# Changing a minibinder against TsaB

The target was TsaB, the tRNA (adenosine(37)-N6)-threonylcarbamoyltransferase complex dimerization subunit type 1, from Alphaproteobacteria.

Target sequence: MPPFNYPLVLGIDTTAEWCSAALVDDAKILSLRSQKIGRGHAELLADMVQDVLTGAGVTPNDIDKISVCVGPGSFTGLRVGLSFAKGLALPHNIPVVGLSALEIWAASSDPEHNKALCAAADVKRGQILTQMYKNGQALHGPKLSSADALSNLPKVIVGGGAKLLGAASASAYICPAILAWLGLEASPTDHPAEPLYHRPPDAKLPGGKAVLAAQ

Starting binder: MKRFNKFFDFIDKLEEEFEDDEELKEFFEDARKIFRAIYILLIRFFGDEDDDSDEREEIVEEFDKKFKKIIEELLEDFEEEKEEEEEEEEE

Structure prediction before any mutation:
Amino acid sequence: MPPFNYPLVLGIDTTAEWCSAALVDDAKILSLRSQKIGRGHAELLADMVQDVLTGAGVTPNDIDKISVCVGPGSFTGLRVGLSFAKGLALPHNIPVVGLSALEIWAASSDPEHNKALCAAADVKRGQILTQMYKNGQALHGPKLSSADALSNLPKVIVGGGAKLLGAASASAYICPAILAWLGLEASPTDHPAEPLYHRPPDAKLPGGKAVLAAQ
Amino acid sequence: MKRFNKFFDFIDKLEEEFEDDEELKEFFEDARKIFRAIYILLIRFFGDEDDDSDEREEIVEEFDKKFKKIIEELLEDFEEEKEEEEEEEEE
Repeated sequence: MPPFNYPLVLGIDTTAEWCSAALVDDAKILSLRSQKIGRGHAELLADMVQDVLTGAGVTPNDIDKISVCVGPGSFTGLRVGLSFAKGLALPHNIPVVGLSALEIWAASSDPEHNKALCAAADVKRGQILTQMYKNGQALHGPKLSSADALSNLPKVIVGGGAKLLGAASASAYICPAILAWLGLEASPTDHPAEPLYHRPPDAKLPGGKAVLAAQ
Repeated sequence: MKRFNKFFDFIDKLEEEFEDDEELKEFFEDARKIFRAIYILLIRFFGDEDDDSDEREEIVEEFDKKFKKIIEELLEDFEEEKEEEEEEEEE
């Protein structure tokens, strides 16, 4: 059993409040950095990724996949992470996958896959984006609604919008190790690295006609 | 150092094209920072300045070309989001 032949996955998140990166294999975190920051994500992310790679004793060529958070989140923060992940992947054609904040929060809060929970994001103008999970699986795709339109919520409510649904606390923090581990099983086809801002990830099919066909 | 001006010229042209959009101005500034940061990171891991300067130049040229494409794709996503918001908010 070779100790280092497992895929190495780099997880990257640059939401408005945190800049985070982690390198994992299928079993452990090799290196992880997180810093709460208001601005300057682009420059901090580069230093942070360099520290993560150096801390694990690897180079960009050793990365087998990059996993990036696709939101919901700030316009600028999402695009910093997406641009960095895709740019870093270019020289070695590393696959890049996108994970939603909702699924990352759900996985972070239910590591043993034995809970029912609602992941919630505050998406402006009195609206929230929610997704229900049971035993580690999403029951439906993300849903946009007002907070008062939802009923029969599970006891566990997580994510940056959780207080809007009555939870005692809310956090928009994205654990970069969970993001990376979720990316381990994701494919670019099913989890494209594209912003989740009310746009389904089917727009980039060959031929450039996916929007017309999706009608 | 003096060889990645092509990307910055590309961004300068985009800023001129979209001069009145403050979110795009922020995006373009971030694009410059990300380009520089990745370039430095990649040079760090290619090692010192051996006799492979021509190979290094080819890698930088390819990165510049492909990163322009990434920026264009992210810009298209932004324009689609703006178009949807304007249609919903117009009377």

Every structure and binding outcome here was computed by a model, and none was measured.

## 1. L41→N + E81→D

This mutant was predicted to bind more loosely than the starting design, our first incumbent. The binder's L41 had rested against target Q50, and asparagine found no steady partner. Binder E81 had formed a salt bridge with target R79 and touched Y197, whereas aspartate, one carbon shorter, met only F75. Either loss could have mattered, and we kept neither change.

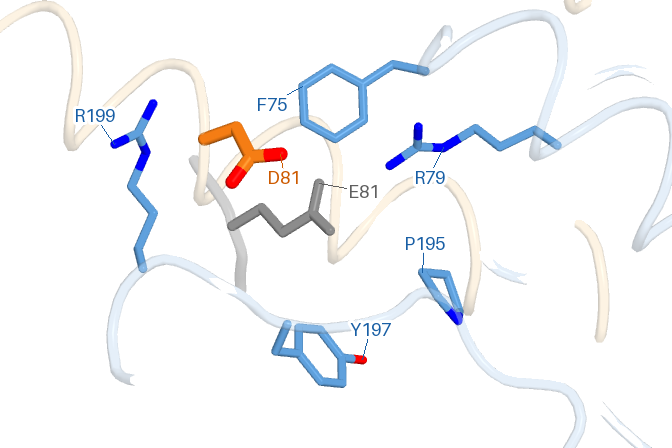
Binder E81→D near target F75, R79 and Y197, with the old side chain gray, the new one orange and target residues blue. These views use one predicted model apiece and draw its polar contacts as dashes; some don't hold up in repeat predictions, and the text doesn't count them.

## 2. F63→R + F67→M

My read on this pair was a large predicted loss in affinity. The binder's two phenylalanines had covered target S83, G87 and L90, and the mutant could not be placed reliably. Glycine leaves room for a flat ring to lie against a helix, so flexible side chains, one of them charged, may have been poor substitutes.

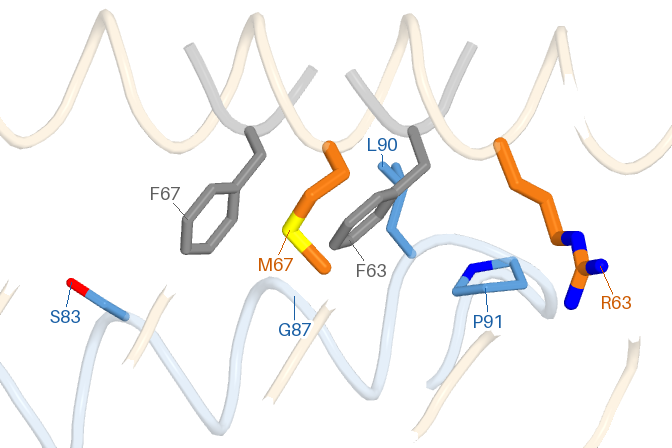
Binder F63→R + F67→M with target S83, G87, L90 and P91.

## 3. I70→E + L74→G

Looking at these changes, the computed verdict was strongly unfavorable. Binder I70 had leaned on target K86 and L90, and binder L74 on L82 and S83. In a shifted pose, the glutamate hydrogen-bonded to target S83, while the glycine only grazed F75 and R79. One polar bond probably could not repay two lost hydrophobic side chains, and glycine also tends to destabilize helices.

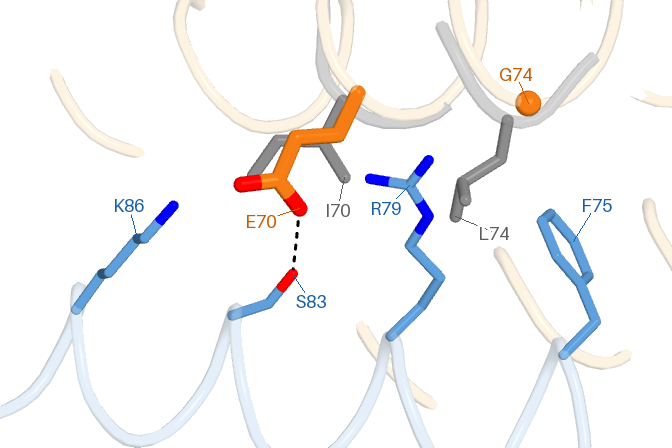
Binder I70→E + L74→G near target F75, R79, S83 and K86, with the old binder laid onto the new pose.

## 4. F27→Y + L41→M

Predicted affinity went up, and this mutant became the incumbent. At binder position 27, tyrosine kept the ring's contact with target R79 and added a hydrogen bond to S83. The binder's M41 lay against target Q50, as leucine had. The new hydroxyl is a tempting explanation, but the changes arrived together and both were carried forward.

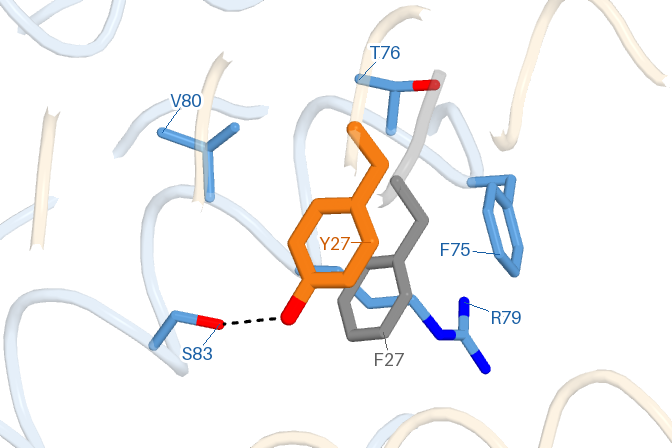
Binder F27→Y beside target R79, V80 and S83.

## 5. L42→A + I71→M

This binder was predicted to be on par with the incumbent, which stayed. Its L42 had touched target P91, and alanine sat against both P60 and P91. Binder I71 had only brushed target S83, and methionine made no lasting contact. Apparently neither original side chain had been contributing much that could not be replaced.

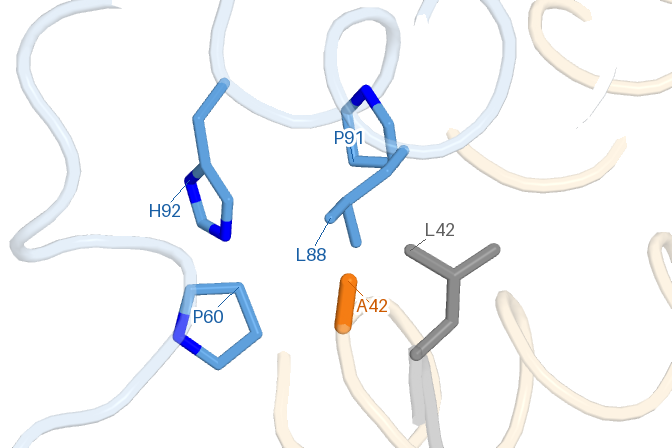
Binder L42→A among target P60, L88, P91 and H92.

## 6. L74→W + E81→D

Here I read a steep drop in modelled affinity. In the incumbent, binder L74 had nestled among target R79, L82, S83 and P195, with a backbone hydrogen bond to R79. Tryptophan touched only R79 and the pose moved, suggesting it was too bulky. Aspartate at binder position 81 again gave up target R79 and Y197, so the blame could not be divided.

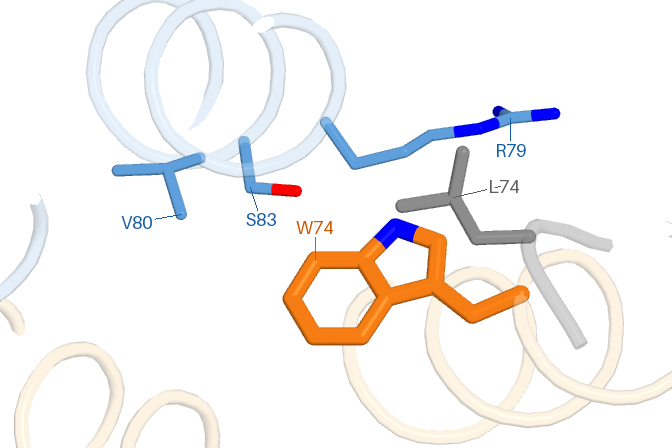
Binder L74→W near target R79, V80 and S83, with the old binder laid onto the new pose.

## 7. L42→Y + E81→I

The predicted verdict on this pair was favorable, making it the new incumbent. Where leucine had met only target P91, the binder's Y42 reached P60, L88, P91 and H92, and hydrogen-bonded to the L88 backbone. Binder I81 traded the salt bridge for contacts with target F75, P195 and Y197, whose rings suit a hydrophobic partner.

The pose shifted too, and target R79 gained a salt bridge from binder E26 and a backbone hydrogen bond with binder E23. That may have made the old bridge dispensable. We carried both changes forward without knowing their separate shares.

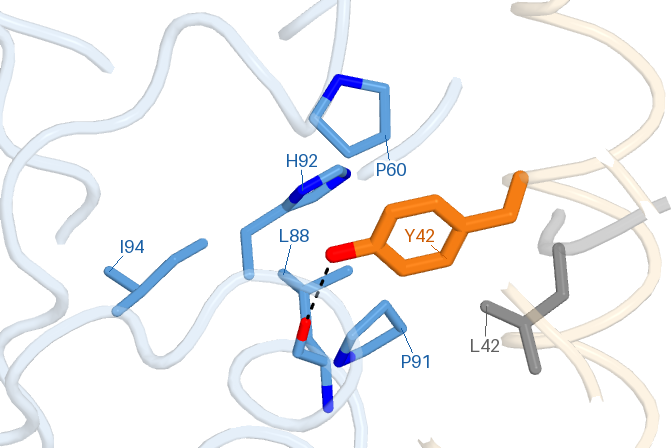
Binder L42→Y among target P60, L88, P91 and H92.

## 8. I38→L + F45→Y

Predicted affinity went down for this mutant. Leucine at binder position 38 kept isoleucine's partners, target F84, G87 and L88. Binder F45 had spanned target Q50, L53, T59 and P60, but tyrosine held only the last two, in an altered pose. I suspected that its hydroxyl fitted poorly there, though this pair alone could not show it.

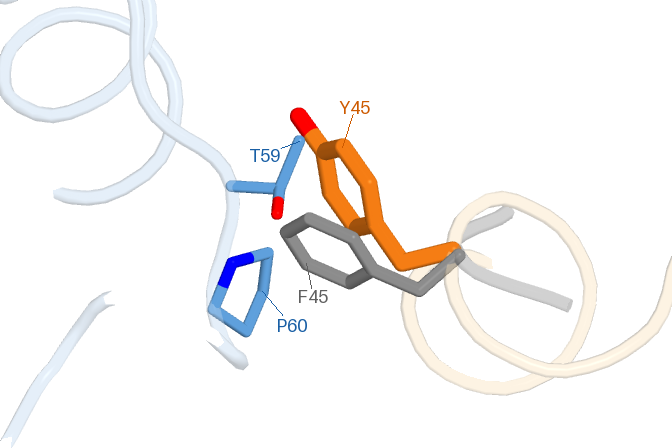
Binder F45→Y beside target T59 and P60, with the old binder laid onto the new pose.

## 9. E23→D + E89→D

The model put this binder as far looser than the incumbent. Binder position 23 lost its backbone hydrogen bond with target R79, and position 89 lost its salt bridge with target R125. The pose moved, and binder E26 also let go of R79. Both charges had been preserved, so shorter reach or aspartate's weaker taste for helices may have been responsible.

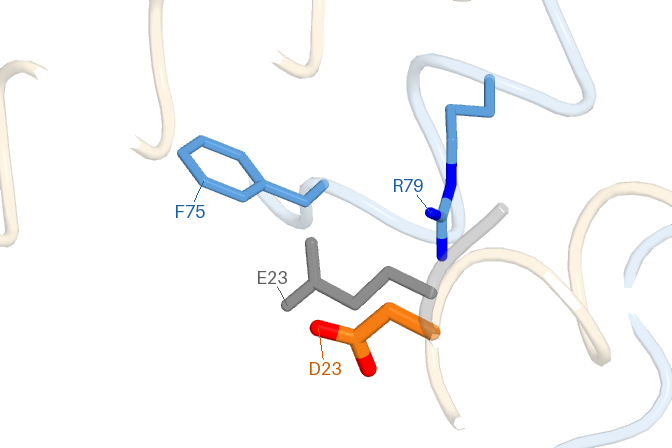
Binder E23→D near target F75 and R79.

## 10. F45→Y + F67→N

My reading was a major loss of predicted affinity, with no trustworthy pose to inspect. Tyrosine again replaced the binder ring that covered target Q50, L53, T59 and P60. Binder F67 had by now only skimmed target L90, so its contacts explained little. A small polar asparagine might instead have disturbed the packing between the binder's own helices.

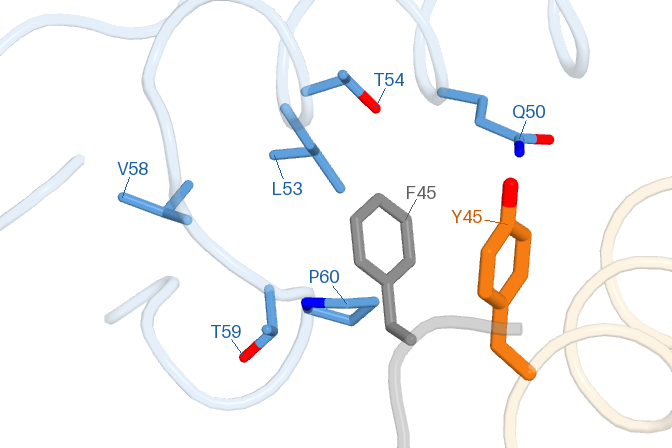
Binder F45→Y near target Q50, L53, T59 and P60, with the mutant laid onto the earlier design's pose.

## 11. I34→A + F46→W

For these changes, the computed verdict was decidedly unfavorable. Binder I34 had filled the space among target A42, V80, S83 and F84, while alanine scarcely reached A42 and F84. In a binder loop, position 46 switched from target N61 to H92. The binder's Y27 also lost its hydrogen bond to target S83. An underfilled hydrophobic site seemed the likeliest cause.

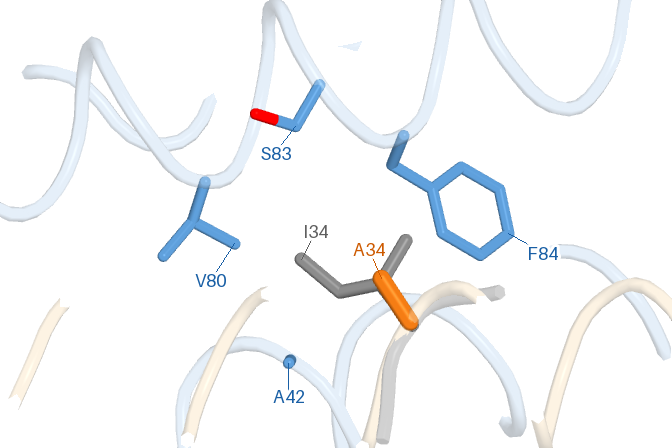
Binder I34→A among target A42, V80, S83 and F84.

## 12. Y42→H + E73→D

Predicted affinity fell sharply, and the model found no dependable placement. Binder E73 had hardly touched target K86, whereas binder Y42 had lain among target P60, L88, P91 and H92. Histidine, shorter and more polar, may have missed the bond to the L88 backbone. Yet alanine had been tolerated here in an earlier design, so size alone was no explanation, and the aspartate may have contributed.

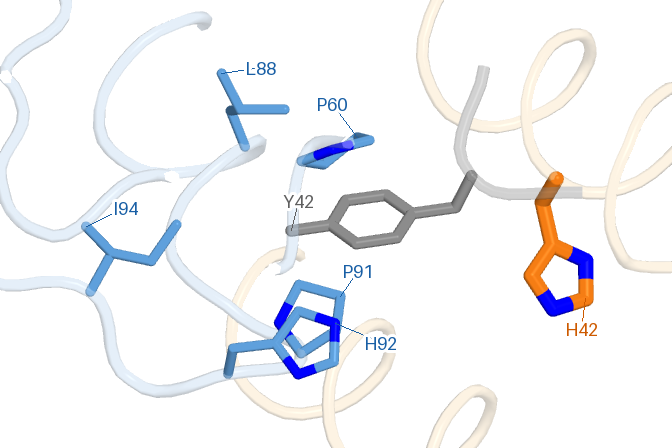
Binder Y42→H near target P60, L88, P91 and H92, with the mutant laid onto the earlier design's pose.

## 13. E23→L + K33→F

This mutant was expected to bind much more loosely than the incumbent. Leucine at binder position 23 lost hold of target R79. Binder K33 had formed a salt bridge with target E43, and phenylalanine went instead to target H41 and V80. The pose shifted, breaking the bond from binder Y27 to target S83. New nonpolar contact apparently did not compensate for the lost polar links.

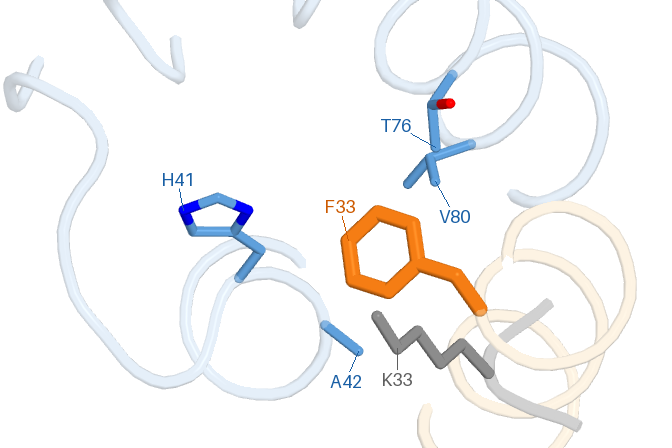
Binder K33→F near target H41 and V80, with the old binder laid onto the new pose.

## 14. I38→L + F63→L

I read this one as no real difference in predicted affinity, and the incumbent stood. Binder L38 again kept target F84, G87 and L88. Binder F63 had touched target L90 and P91, while leucine just brushed L90. Binder E23 and E26 lost their links to target R79, perhaps offset by new contacts with target V80, S83 and F84. Leucine's acceptance at position 38 pointed further toward F45→Y as the trouble in mutant 8.

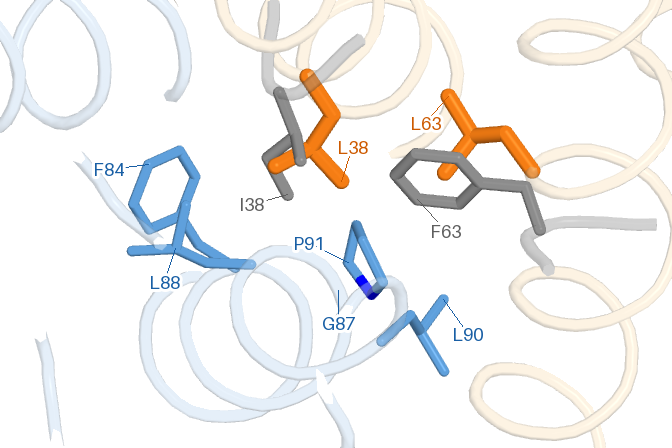
Binder I38→L + F63→L with target F84, G87, L88, L90 and P91.

## 15. I38→Y + E84→S

Looking at this pair, the prediction was heavily unfavorable. Tyrosine at binder position 38 kept only target G87, losing F84 and L88 as the pose moved; it was probably too large. Binder E84 had run along target Y197, H198 and R199, hydrogen-bonding to the backbone of the last two. Serine held none of them, so two separate parts of the interface had suffered.

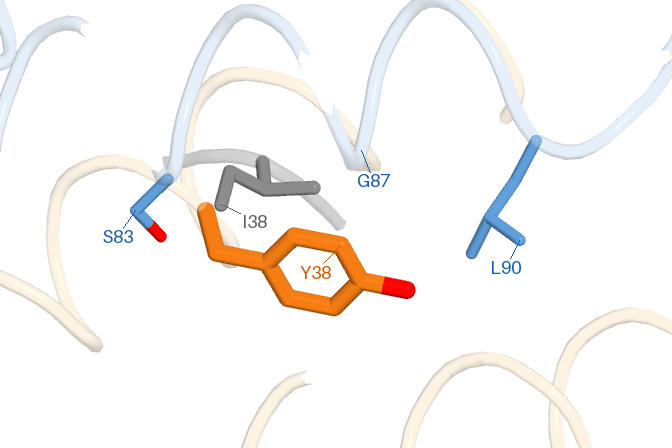
Binder I38→Y near target S83, G87 and L90, with the old binder laid onto the new pose.

## 16. L74→R + E84→Q

Modelled affinity went down a long way. Binder L74 had sat against target L82, S83 and K86. Arginine touched R79 and L82 and made a salt bridge with target E194, but brought its positive charge close to K86. Glutamine at binder position 84 touched only target R199, without the backbone hydrogen bonds. Repulsion and the lost bonds plausibly outweighed the new bridge.

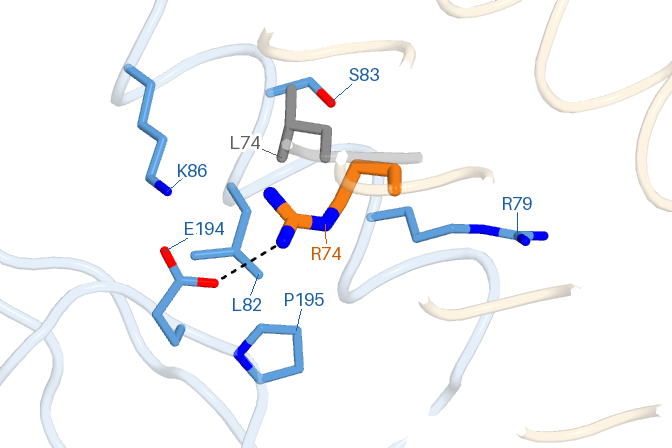
Binder L74→R among target R79, L82, K86 and E194.

## 17. K33→I + F45→Y

The prediction was a far looser binder than the incumbent, with an unresolved pose. Isoleucine removed the charge that had paired binder position 33 with target E43, and tyrosine again added a hydroxyl to the ring beside target L53 and P60. Both positions had been changed in earlier losing mutants, so I could not choose between them.

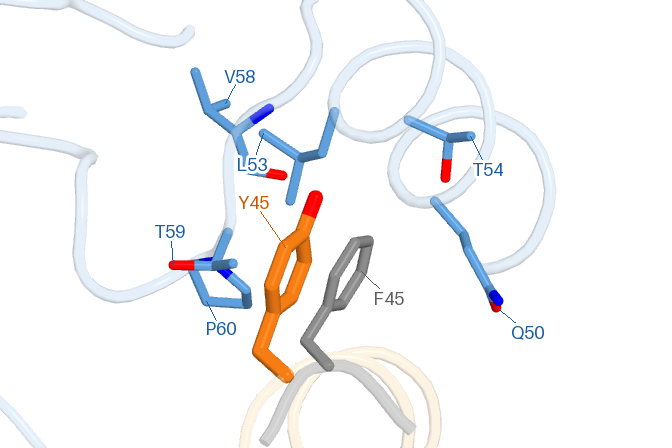
Binder F45→Y near target Q50, L53, T59 and P60, with the mutant laid onto the earlier design's pose.

## 18. M41→H + E62→W

My read here was a severe predicted loss, again without a credible pose. Binder M41 had fitted against target V49, Q50 and P60, and binder E62 against target P91. Histidine, like asparagine earlier, put a polar group into a largely hydrophobic site. That may have been the problem, though the bulky tryptophan could also have interfered.

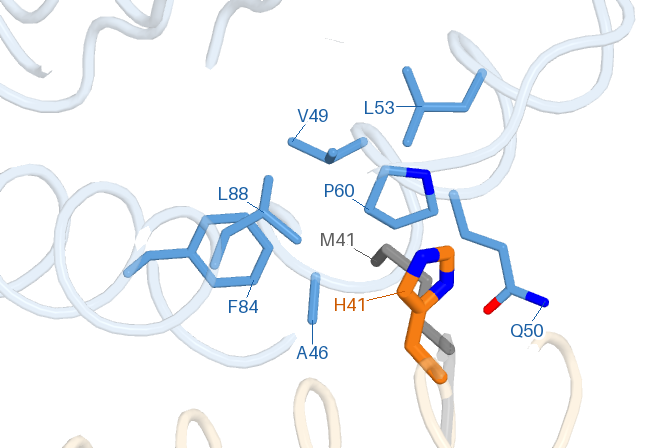
Binder M41→H near target V49, Q50 and P60.

## What TsaB wants from a binder

The best design overall was mutant 7, carrying F27→Y + L41→M + L42→Y + E81→I. It was predicted to bind far better than the start, and its interface was modelled with confidence.

Final binder: MKRFNKFFDFIDKLEEEFEDDEELKEYFEDARKIFRAIYIMYIRFFGDEDDDSDEREEIVEEFDKKFKKIIEELLEDFEEIKEEEEEEEEE

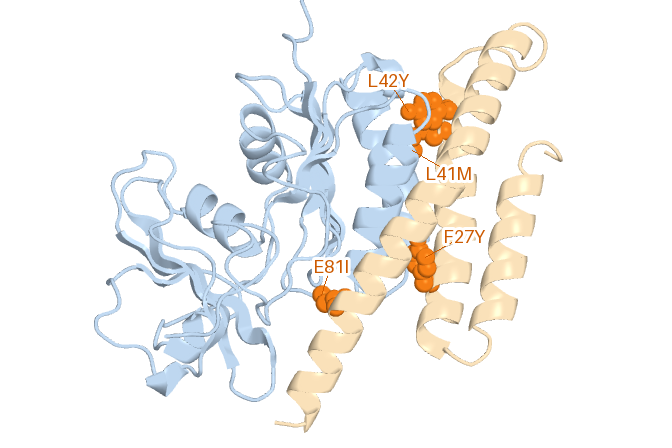
The whole final complex, with the target pale blue, the binder pale orange and side chains that differ from the start as orange spheres.

Because changes always came in pairs, preferences at single positions remain inferences. The predictions favored a hydrophobic middle, with mid-sized aliphatic side chains on the target's helical stretch from V80 to L90: isoleucine at binder positions 34 and 70, isoleucine or leucine at 38, and leucine at 74. Toward target P60, they favored methionine at binder position 41 and phenylalanine at 45. At binder position 81, hydrophobic isoleucine suited target F75, P195 and Y197.

Tyrosine was favored where its hydroxyl had a partner, with binder Y27 bonding to target S83 and binder Y42 to the target's L88 backbone. Around the edges, the predictions favored keeping long charged side chains: binder K33 for target E43, binder E84 for the target backbone at H198 and R199, and binder E89 for target R125.

What to avoid, on these predictions, was tyrosine at binder position 45, polar residues at 41, alanine at 34, large rings at 38 or 74, and glycine or arginine at 74. Every mutant that shortened a glutamate to aspartate also fared worse, so keeping a charge was no guarantee of keeping its contacts.